# Design review of a minibinder against a CGNR zinc finger protein

The target was a zinc finger CGNR domain-containing protein from Pseudonocardiaceae.

Target sequence: MGFIGNILDMAAPPSDARAPAPPPLDALQSLVNTWFGRVTTGEGDEGLQSPADLARWCRERGTDIADREVAGPDLEVARAVREGIRAALARHNDAEQPADVAALDRLDQVAAGLQLHTAFDGGGSGPRLEPHDSTPVRRLMATLLGTAVLADRDRTWQRLKVCREPRCRAAFYDTSRNNSGVWCSMSACGAAAKQRAFVERRRAKNAAARRAAAP

Starting binder sequence: GMTREERREALDELLKKAVERARRKGVSRDEARFALAHIVTYFELLGLVPSEDARRSLRRARRAFDAIVDAA

The predicted pose of the binder on its target:
Amino acid sequence: MGFIGNILDMAAPPSDARAPAPPPLDALQSLVNTWFGRVTTGEGDEGLQSPADLARWCRERGTDIADREVAGPDLEVARAVREGIRAALARHNDAEQPADVAALDRLDQVAAGLQLHTAFDGGGSGPRLEPHDSTPVRRLMATLLGTAVLADRDRTWQRLKVCREPRCRAAFYDTSRNNSGVWCSMSACGAAAKQRAFVERRRAKNAAARRAAAP
Amino acid sequence: GMTREERREALDELLKKAVERARRKGVSRDEARFALAHIVTYFELLGLVPSEDARRSLRRARRAFDAIVDAA
Repeated sequence: MGFIGNILDMAAPPSDARAPAPPPLDALQSLVNTWFGRVTTGEGDEGLQSPADLARWCRERGTDIADREVAGPDLEVARAVREGIRAALARHNDAEQPADVAALDRLDQVAAGLQLHTAFDGGGSGPRLEPHDSTPVRRLMATLLGTAVLADRDRTWQRLKVCREPRCRAAFYDTSRNNSGVWCSMSACGAAAKQRAFVERRRAKNAAARRAAAP
Repeated sequence: GMTREERREALDELLKKAVERARRKGVSRDEARFALAHIVTYFELLGLVPSEDARRSLRRARRAFDAIVDAA
């Protein structure tokens, strides 16, 4: 018992994850993080497996929607928006992958159907962008894309990033002074990256030795 | 040295503490899922638990958090 307690006391727990992005960027971060990879296994952790999962996620973001109100294609739309946004965020810290090209192309195709219009008559709030769509999911997705556009203007967009660990790719918000964060967690993904680099250097050294010894 | 079972028990204890912290802070289901996965990854990277034990412990911790959130 004391032995276990000593290990826990001496090791920094990975529970010190970064603070979430400020609203409204927190919704974009949350959408992206409905999927992330586990760095040790490479296995994906998919949170939007069904229309019911998507409806629950929307309700947790404040969109009053019943499970039955999720239209058939809405799950695919939400996943396309998710992966397109992930691909866009990966550019902010050199975390791009080859599949990101297709994800951004898919996002542009979907976004053509997720239209926003200007509005001046709402509740004394001043001018705003409103979604123009018949389903609550598609309206929410359009609003999230509008959020990204507005966040780019105030420079908070560049601080929303994808973990540079290739098998993780979770979204995180970088509050570091120099905007220099690259991993969602130093104790997990930073450590995994260092371990991988060490292994790759050893493999390269061993392969070079084999080539040098070949007849 | 610690046995495999003792190391798994240490992981489960840390996950219980993380579930309780997430409940107190009112973090979202996605944030909790992410935090719990990172704890498990940390133990795996240190070589303290095999992936089989990590996977089982993570599943239990997530169910515990989901039960708390769904009851509220």

All structures and outcomes here were computed predictions, and none was checked by experiment.

1. The Met2→Leu mutant was predicted to bind about as well as the starting design, which remained the baseline. In the binder's N-terminal loop, Met2 lay against the target's Phe3, Ile4 and Ile7. Leucine kept Phe3 and Ile4 but lost Ile7, suggesting that a shorter hydrophobic side chain covered enough of this nonpolar patch.

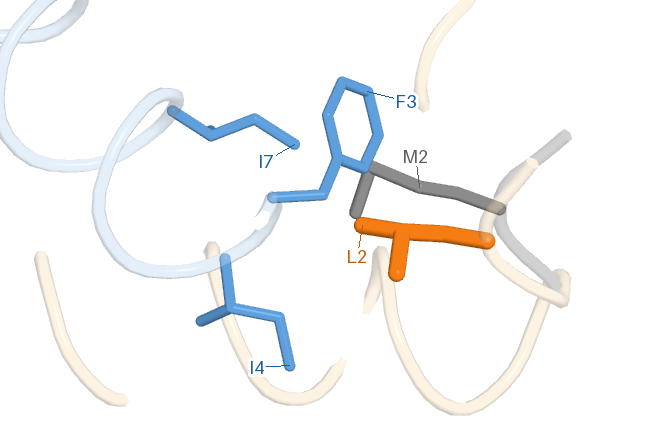
Met2→Leu beside target Phe3, Ile4 and Ile7, with the old side chain gray, the new one orange and target residues blue. Throughout, dashed lines are the polar contacts of just the one model drawn; the description keeps to bonds found in a majority of the models.

2. Ala35→Arg gave a gain in predicted affinity and entered the baseline. Neither side chain at this position in the binder's second helix made a lasting contact with the target, and binder Asp30 lost its hydrogen bond to target Trp57. The contacts did not explain the improvement.

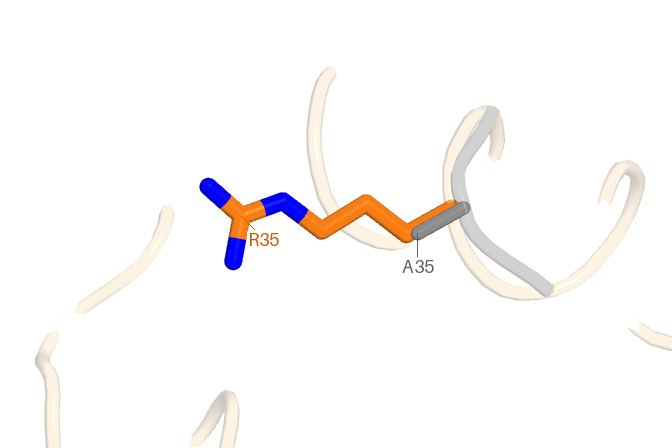
Ala35→Arg, with no target residue near enough to be drawn.

3. With Asp30→Glu, the modelled interaction gained strength, and the substitution was carried forward. Asp30, in the binder's second helix, had hydrogen-bonded to target Ser30 and formed a salt bridge with target Arg61. Glutamate kept both and added packing against target Asn33. Its extra methylene probably improved the fit enough to offset a closer approach to the like charge of target Glu60.

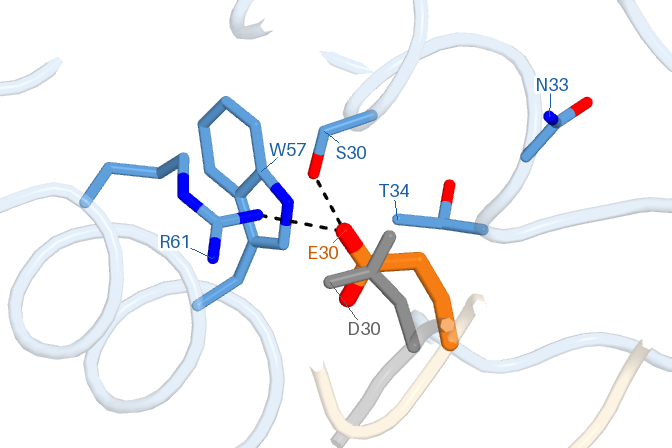
Asp30→Glu with target Ser30, Asn33, Thr34, Trp57 and Arg61.

4. Arg55→Glu and Arg62→Phe, both in the binder's third helix, were together predicted to enhance affinity and joined the baseline. Position 55 exchanged a salt bridge with target Glu43 for one with target Arg38. Position 62 gave up its bridge to target Asp45, which phenylalanine only grazed. Elsewhere, binder Glu30 and Glu31 gained packing on target Thr34 and Pro20 respectively, while binder Arg33 lost its bridge to Asp45 and binder Leu45 left target Thr40. The new charge pair may have outweighed these losses, but neither substitution was tested alone.

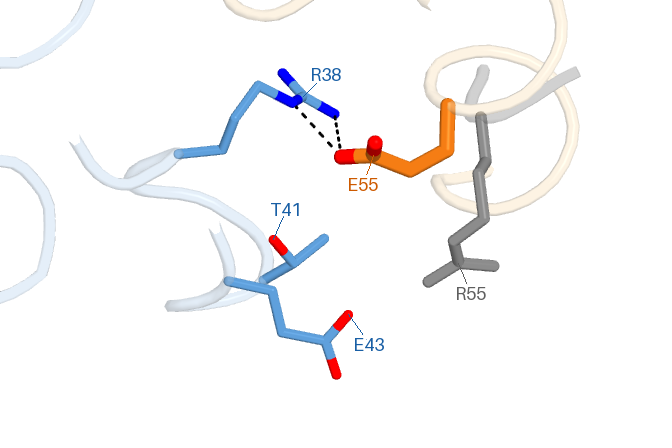
Arg55→Glu with target Arg38, Thr41 and Glu43.

5. Arg29→Glu combined with Ala37→Trp appeared strongly unfavorable to predicted binding, and the baseline stood. In the binder's second helix, Arg29 had bridged to target Glu60 while resting against target Arg56, and Ala37 had touched target Phe36. The mutant could not be placed reliably, so its contacts were unknown. Repulsion from Glu60 or crowding by the bulky indole could each have been responsible.

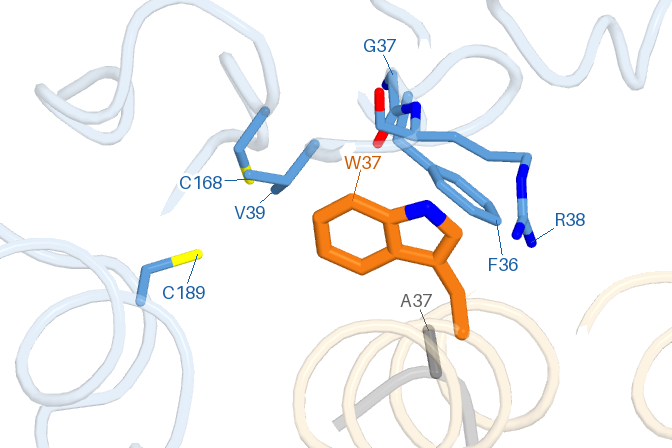
Ala37→Trp with target residues including Phe36, Arg38 and Val39.

6. The Leu14→Tyr mutant came out level in predicted affinity and was not kept. Leu14, in the binder's first helix, had only brushed target Ala11 and Ala12. Tyrosine packed against target Leu8, and binder Tyr42 gained a hydrogen bond to the backbone of target Ala12. There seemed to be room for a ring here, but little reward for adding one.

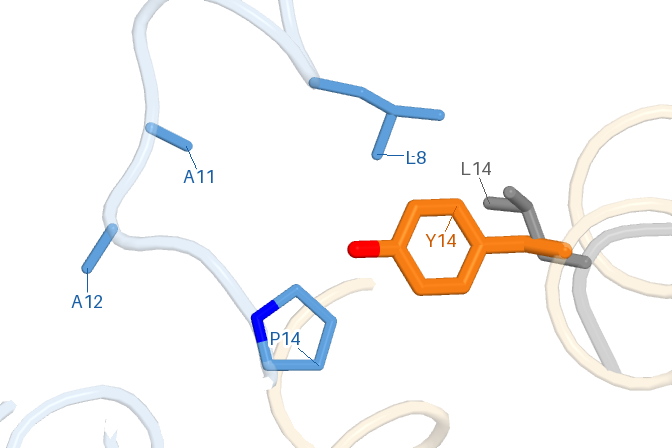
Leu14→Tyr with target Leu8, Ala11, Ala12 and Pro14.

7. The reversion Glu30→Asp was predicted to bind far worse, so glutamate stayed. Aspartate held on to target Ser30 and Thr34 but lost Asn33 and the salt bridge to Arg61, while remaining near the negative Glu60. Among other shifts, binder Arg29 traded its bridge to Glu60 for a backbone hydrogen bond, and binder His38 left target Cys184. Aspartate had reached Arg61 in an earlier baseline, so the longer side chain may have mattered more once the third helix had changed.

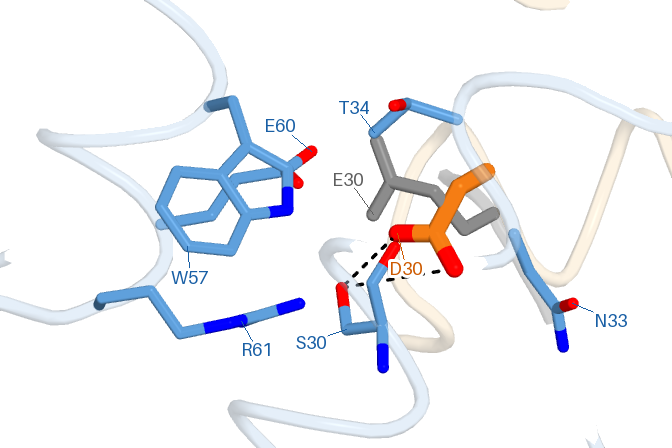
Glu30→Asp with target residues including Ser30, Asn33, Glu60 and Arg61.

8. Leu46→Phe brought a large loss in computed affinity and was dropped. Neither residue, late in the binder's second helix, contacted the target consistently. Binder Thr41 lost its hydrogen bond to target Arg38, while binder Arg21 gained packing on target Pro13. Direct contacts did not account for the loss, though the larger ring may have disturbed how the helix sat.

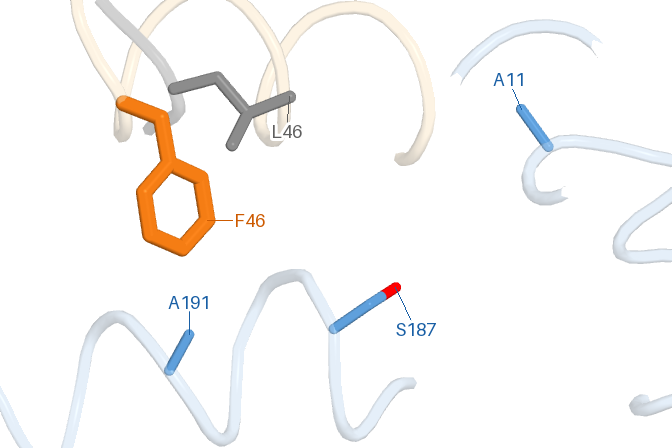
Leu46→Phe with target Ala11, Ser187 and Ala191.

9. With Glu31→Asp and Glu44→Lys, both in the binder's second helix, the modelled interaction lost much of its strength, and neither was kept. Asp31 no longer reached target Pro20. Lys44 still lay against target Thr40 but lacked glutamate's hydrogen bond to it and the salt bridge to target Arg38. Binder Thr41 also lost its bond to Arg38, and binder Tyr42 left target Ala11 and Ser187. A positive charge beside Arg38 was a plausible cause, although the pairing left that unproven.

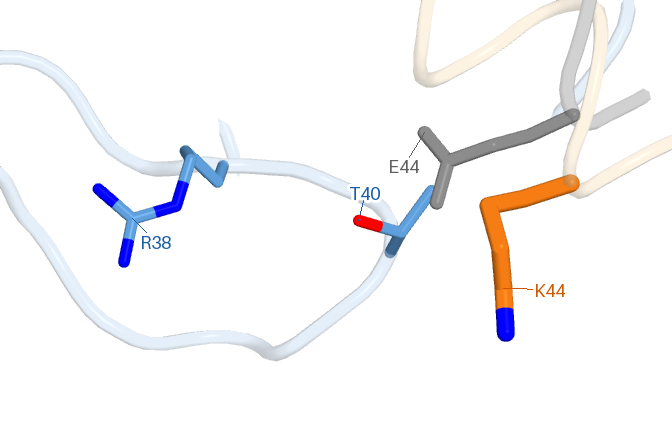
Glu44→Lys with target Arg38 and Thr40.

10. Tyr42→Ile was predicted to preserve affinity, leaving the baseline unchanged. From the binder's second helix, tyrosine had spanned target Ala11, Pro14 and Ser187, whereas isoleucine kept only Ser187. Binder Glu31 also lost target Pro20, and binder His38 lost target Cys184. The ring's wider coverage was apparently dispensable.

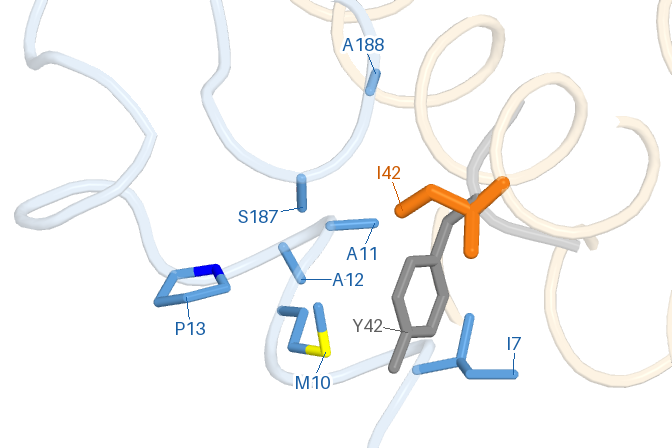
Tyr42→Ile with target residues including Ala11, Pro13 and Ser187.

11. His38→Gln appeared highly unfavorable to modelled binding and was set aside. His38, midway along the binder's second helix, had rested on target Cys184 and Ser185. The mutant yielded no dependable binding arrangement. Glutamine can offer similar hydrogen bonds, so the loss suggested that the compact, flat shape of the imidazole mattered.

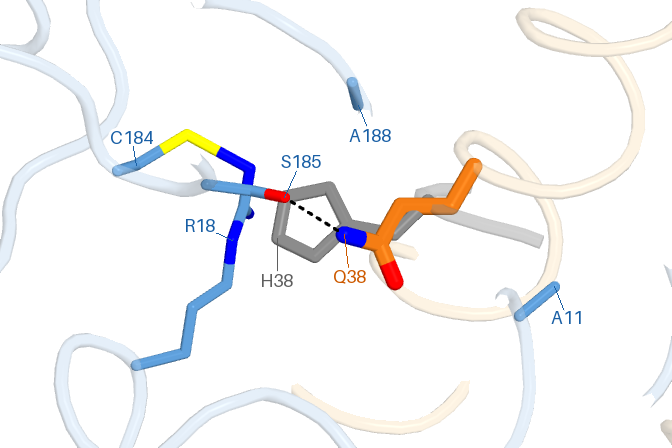
His38→Gln with target residues including Cys184, Ser185 and Ala188.

12. The double mutant Glu31→Leu and Glu55→Tyr came out lower in predicted affinity and was not adopted. Leucine preserved the packing on target Pro20. Tyrosine lost the salt bridge to target Arg38 and made only glancing contact with it and target Asp45. Binder Thr41 also lost its bond to Arg38, and binder Arg29 its packing on target Arg56. The missing charge pair seemed the likelier cause, though it was not isolated.

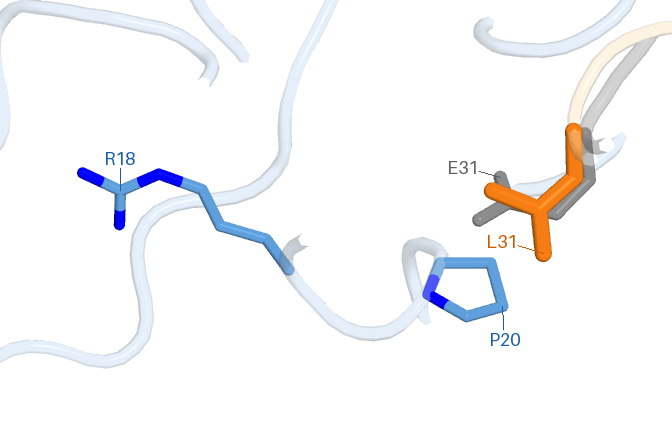
Glu31→Leu with target Arg18 and Pro20.

13. The Glu31→Thr mutant was expected to bind about as well as the baseline, which was retained. Threonine scarcely reached target Pro20, where glutamate had packed, and binder Tyr42 lost target Ala11. Position 31 therefore seemed to contribute little, pointing tentatively to binder positions 44 and 55 as the sources of the losses in mutants 9 and 12.

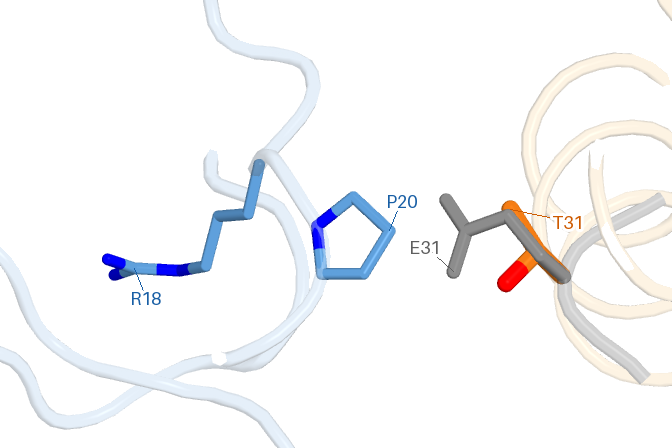
Glu31→Thr with target Arg18 and Pro20.

14. Phe34→His produced a gain in computed affinity and became part of the baseline. Both rings, on the binder's second helix, sat against target Phe36, Ala170 and Cys184. Binder Met2 gained packing on target Ile7, while binder Glu31 lost target Pro20. A smaller, more polar ring may have suited this site, but no new hydrogen bond appeared, and the contacts left the gain largely unexplained.

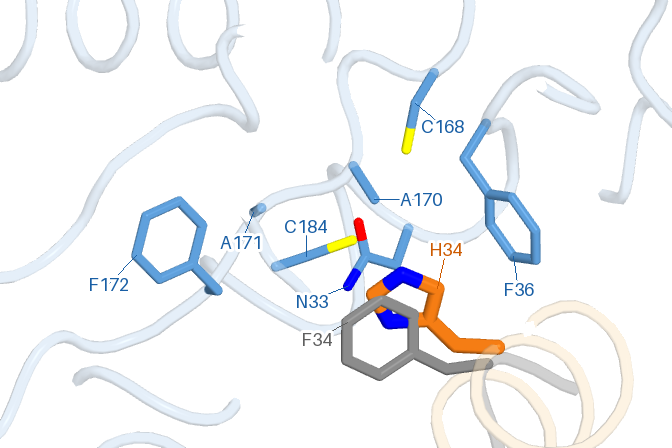
Phe34→His with target residues including Phe36, Ala170 and Cys184.

15. With Gly1→Tyr and His38→Tyr, the modelled interaction weakened sharply, and both were discarded. The binder's first residue had no stable target contact either way. Tyr38 retained histidine's packing on target Cys184, Ser185 and Ala188 and added a hydrogen bond to the Cys184 backbone. However, binder Met2 lost target Phe3 and Ile7, and binder Tyr42 exchanged target Ala12 for Met10. Either added ring could have displaced its neighbors, and the extra hydrogen bond evidently did not compensate.

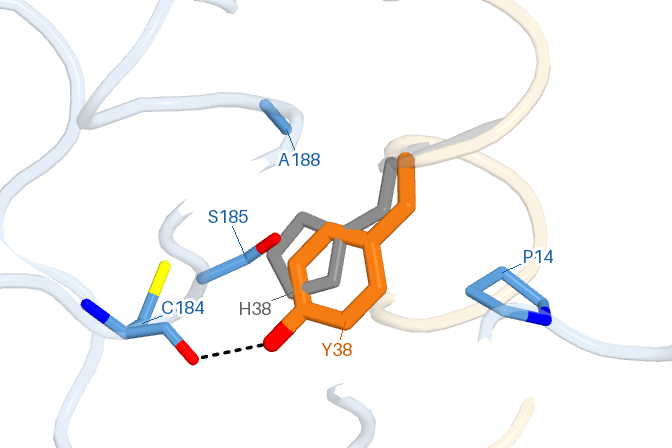
His38→Tyr with target Pro14, Cys184, Ser185 and Ala188.

16. Glu44→Ile was predicted to lower affinity greatly, so the baseline kept glutamate. Its carboxylate had formed a salt bridge with target Arg38 and a hydrogen bond with target Thr40, neither of which isoleucine can make. No trustworthy pose emerged for the mutant. Together with mutant 9, this single substitution suggested that the site needed an acidic side chain.

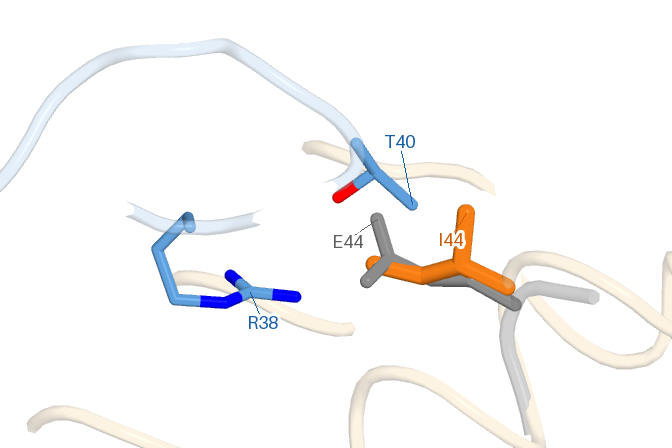
Glu44→Ile laid onto the earlier design's pose, with target Arg38 and Thr40.

17. Tyr42→Arg seemed inconsequential for predicted binding and was not carried forward. Tyrosine had covered target Ala12, Pro13, Pro14 and Ser187, while arginine kept Pro14 and Ser187 and hydrogen-bonded to the latter. Binder Leu14 and Arg21 gained packing on target Ala11 and Pro13 respectively, and binder Leu45 lost target Ala188. As with isoleucine, the position appeared to accept quite different chemistry.

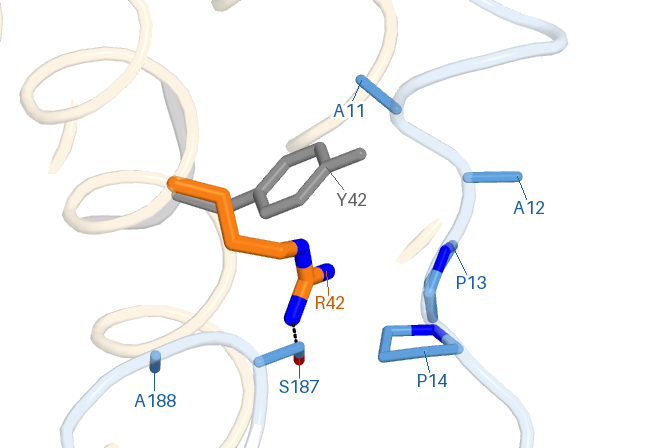
Tyr42→Arg with target residues including Ala12, Pro13, Pro14 and Ser187.

The best design was mutant 14, which carried Asp30→Glu, Phe34→His, Ala35→Arg, Arg55→Glu and Arg62→Phe. It was predicted to bind far better than the starting design, and its interface was modelled with confidence.

Final binder sequence: GMTREERREALDELLKKAVERARRKGVSREEARHRLAHIVTYFELLGLVPSEDAERSLRRAFRAFDAIVDAA

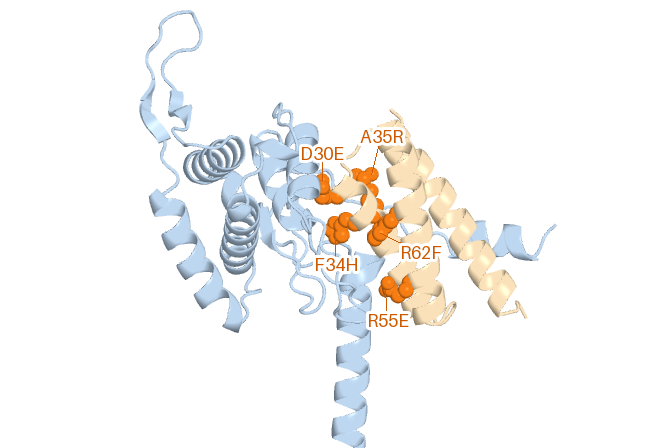
The final complex, with the target pale blue, the binder pale orange and the side chains that differ from the start as orange spheres.

The predictions favored an interface carried by the binder's second helix, with acidic side chains facing the target's arginines. Binder position 30 preferred glutamate to aspartate beside target Ser30, Asn33 and Arg61. Target Arg38 was engaged by binder Glu44 and Glu55 through salt bridges and by binder Thr41 through a hydrogen bond, with the firmest evidence for Glu44. Between these sites, histidine was the preferred residue at binder positions 34 and 38, both against target Cys184. Nonpolar contacts completed the interface, with binder Met2, Ala10 and Leu14 on the target's N-terminal region and binder Leu45 on target Ala188, Ala191 and Ala192. Binder Arg35 was favored without a visible partner.

Binder positions 2, 14, 31 and 42 tolerated the single substitutions tried, without gain. The predictions argued against shortening binder Glu30, removing the acid at 44, replacing His38 or enlarging Leu46 to phenylalanine. Less certainly, because they were tested only in pairs, they also disfavored reversing the charge at 29, adding bulk at 37 and losing the acid at 55.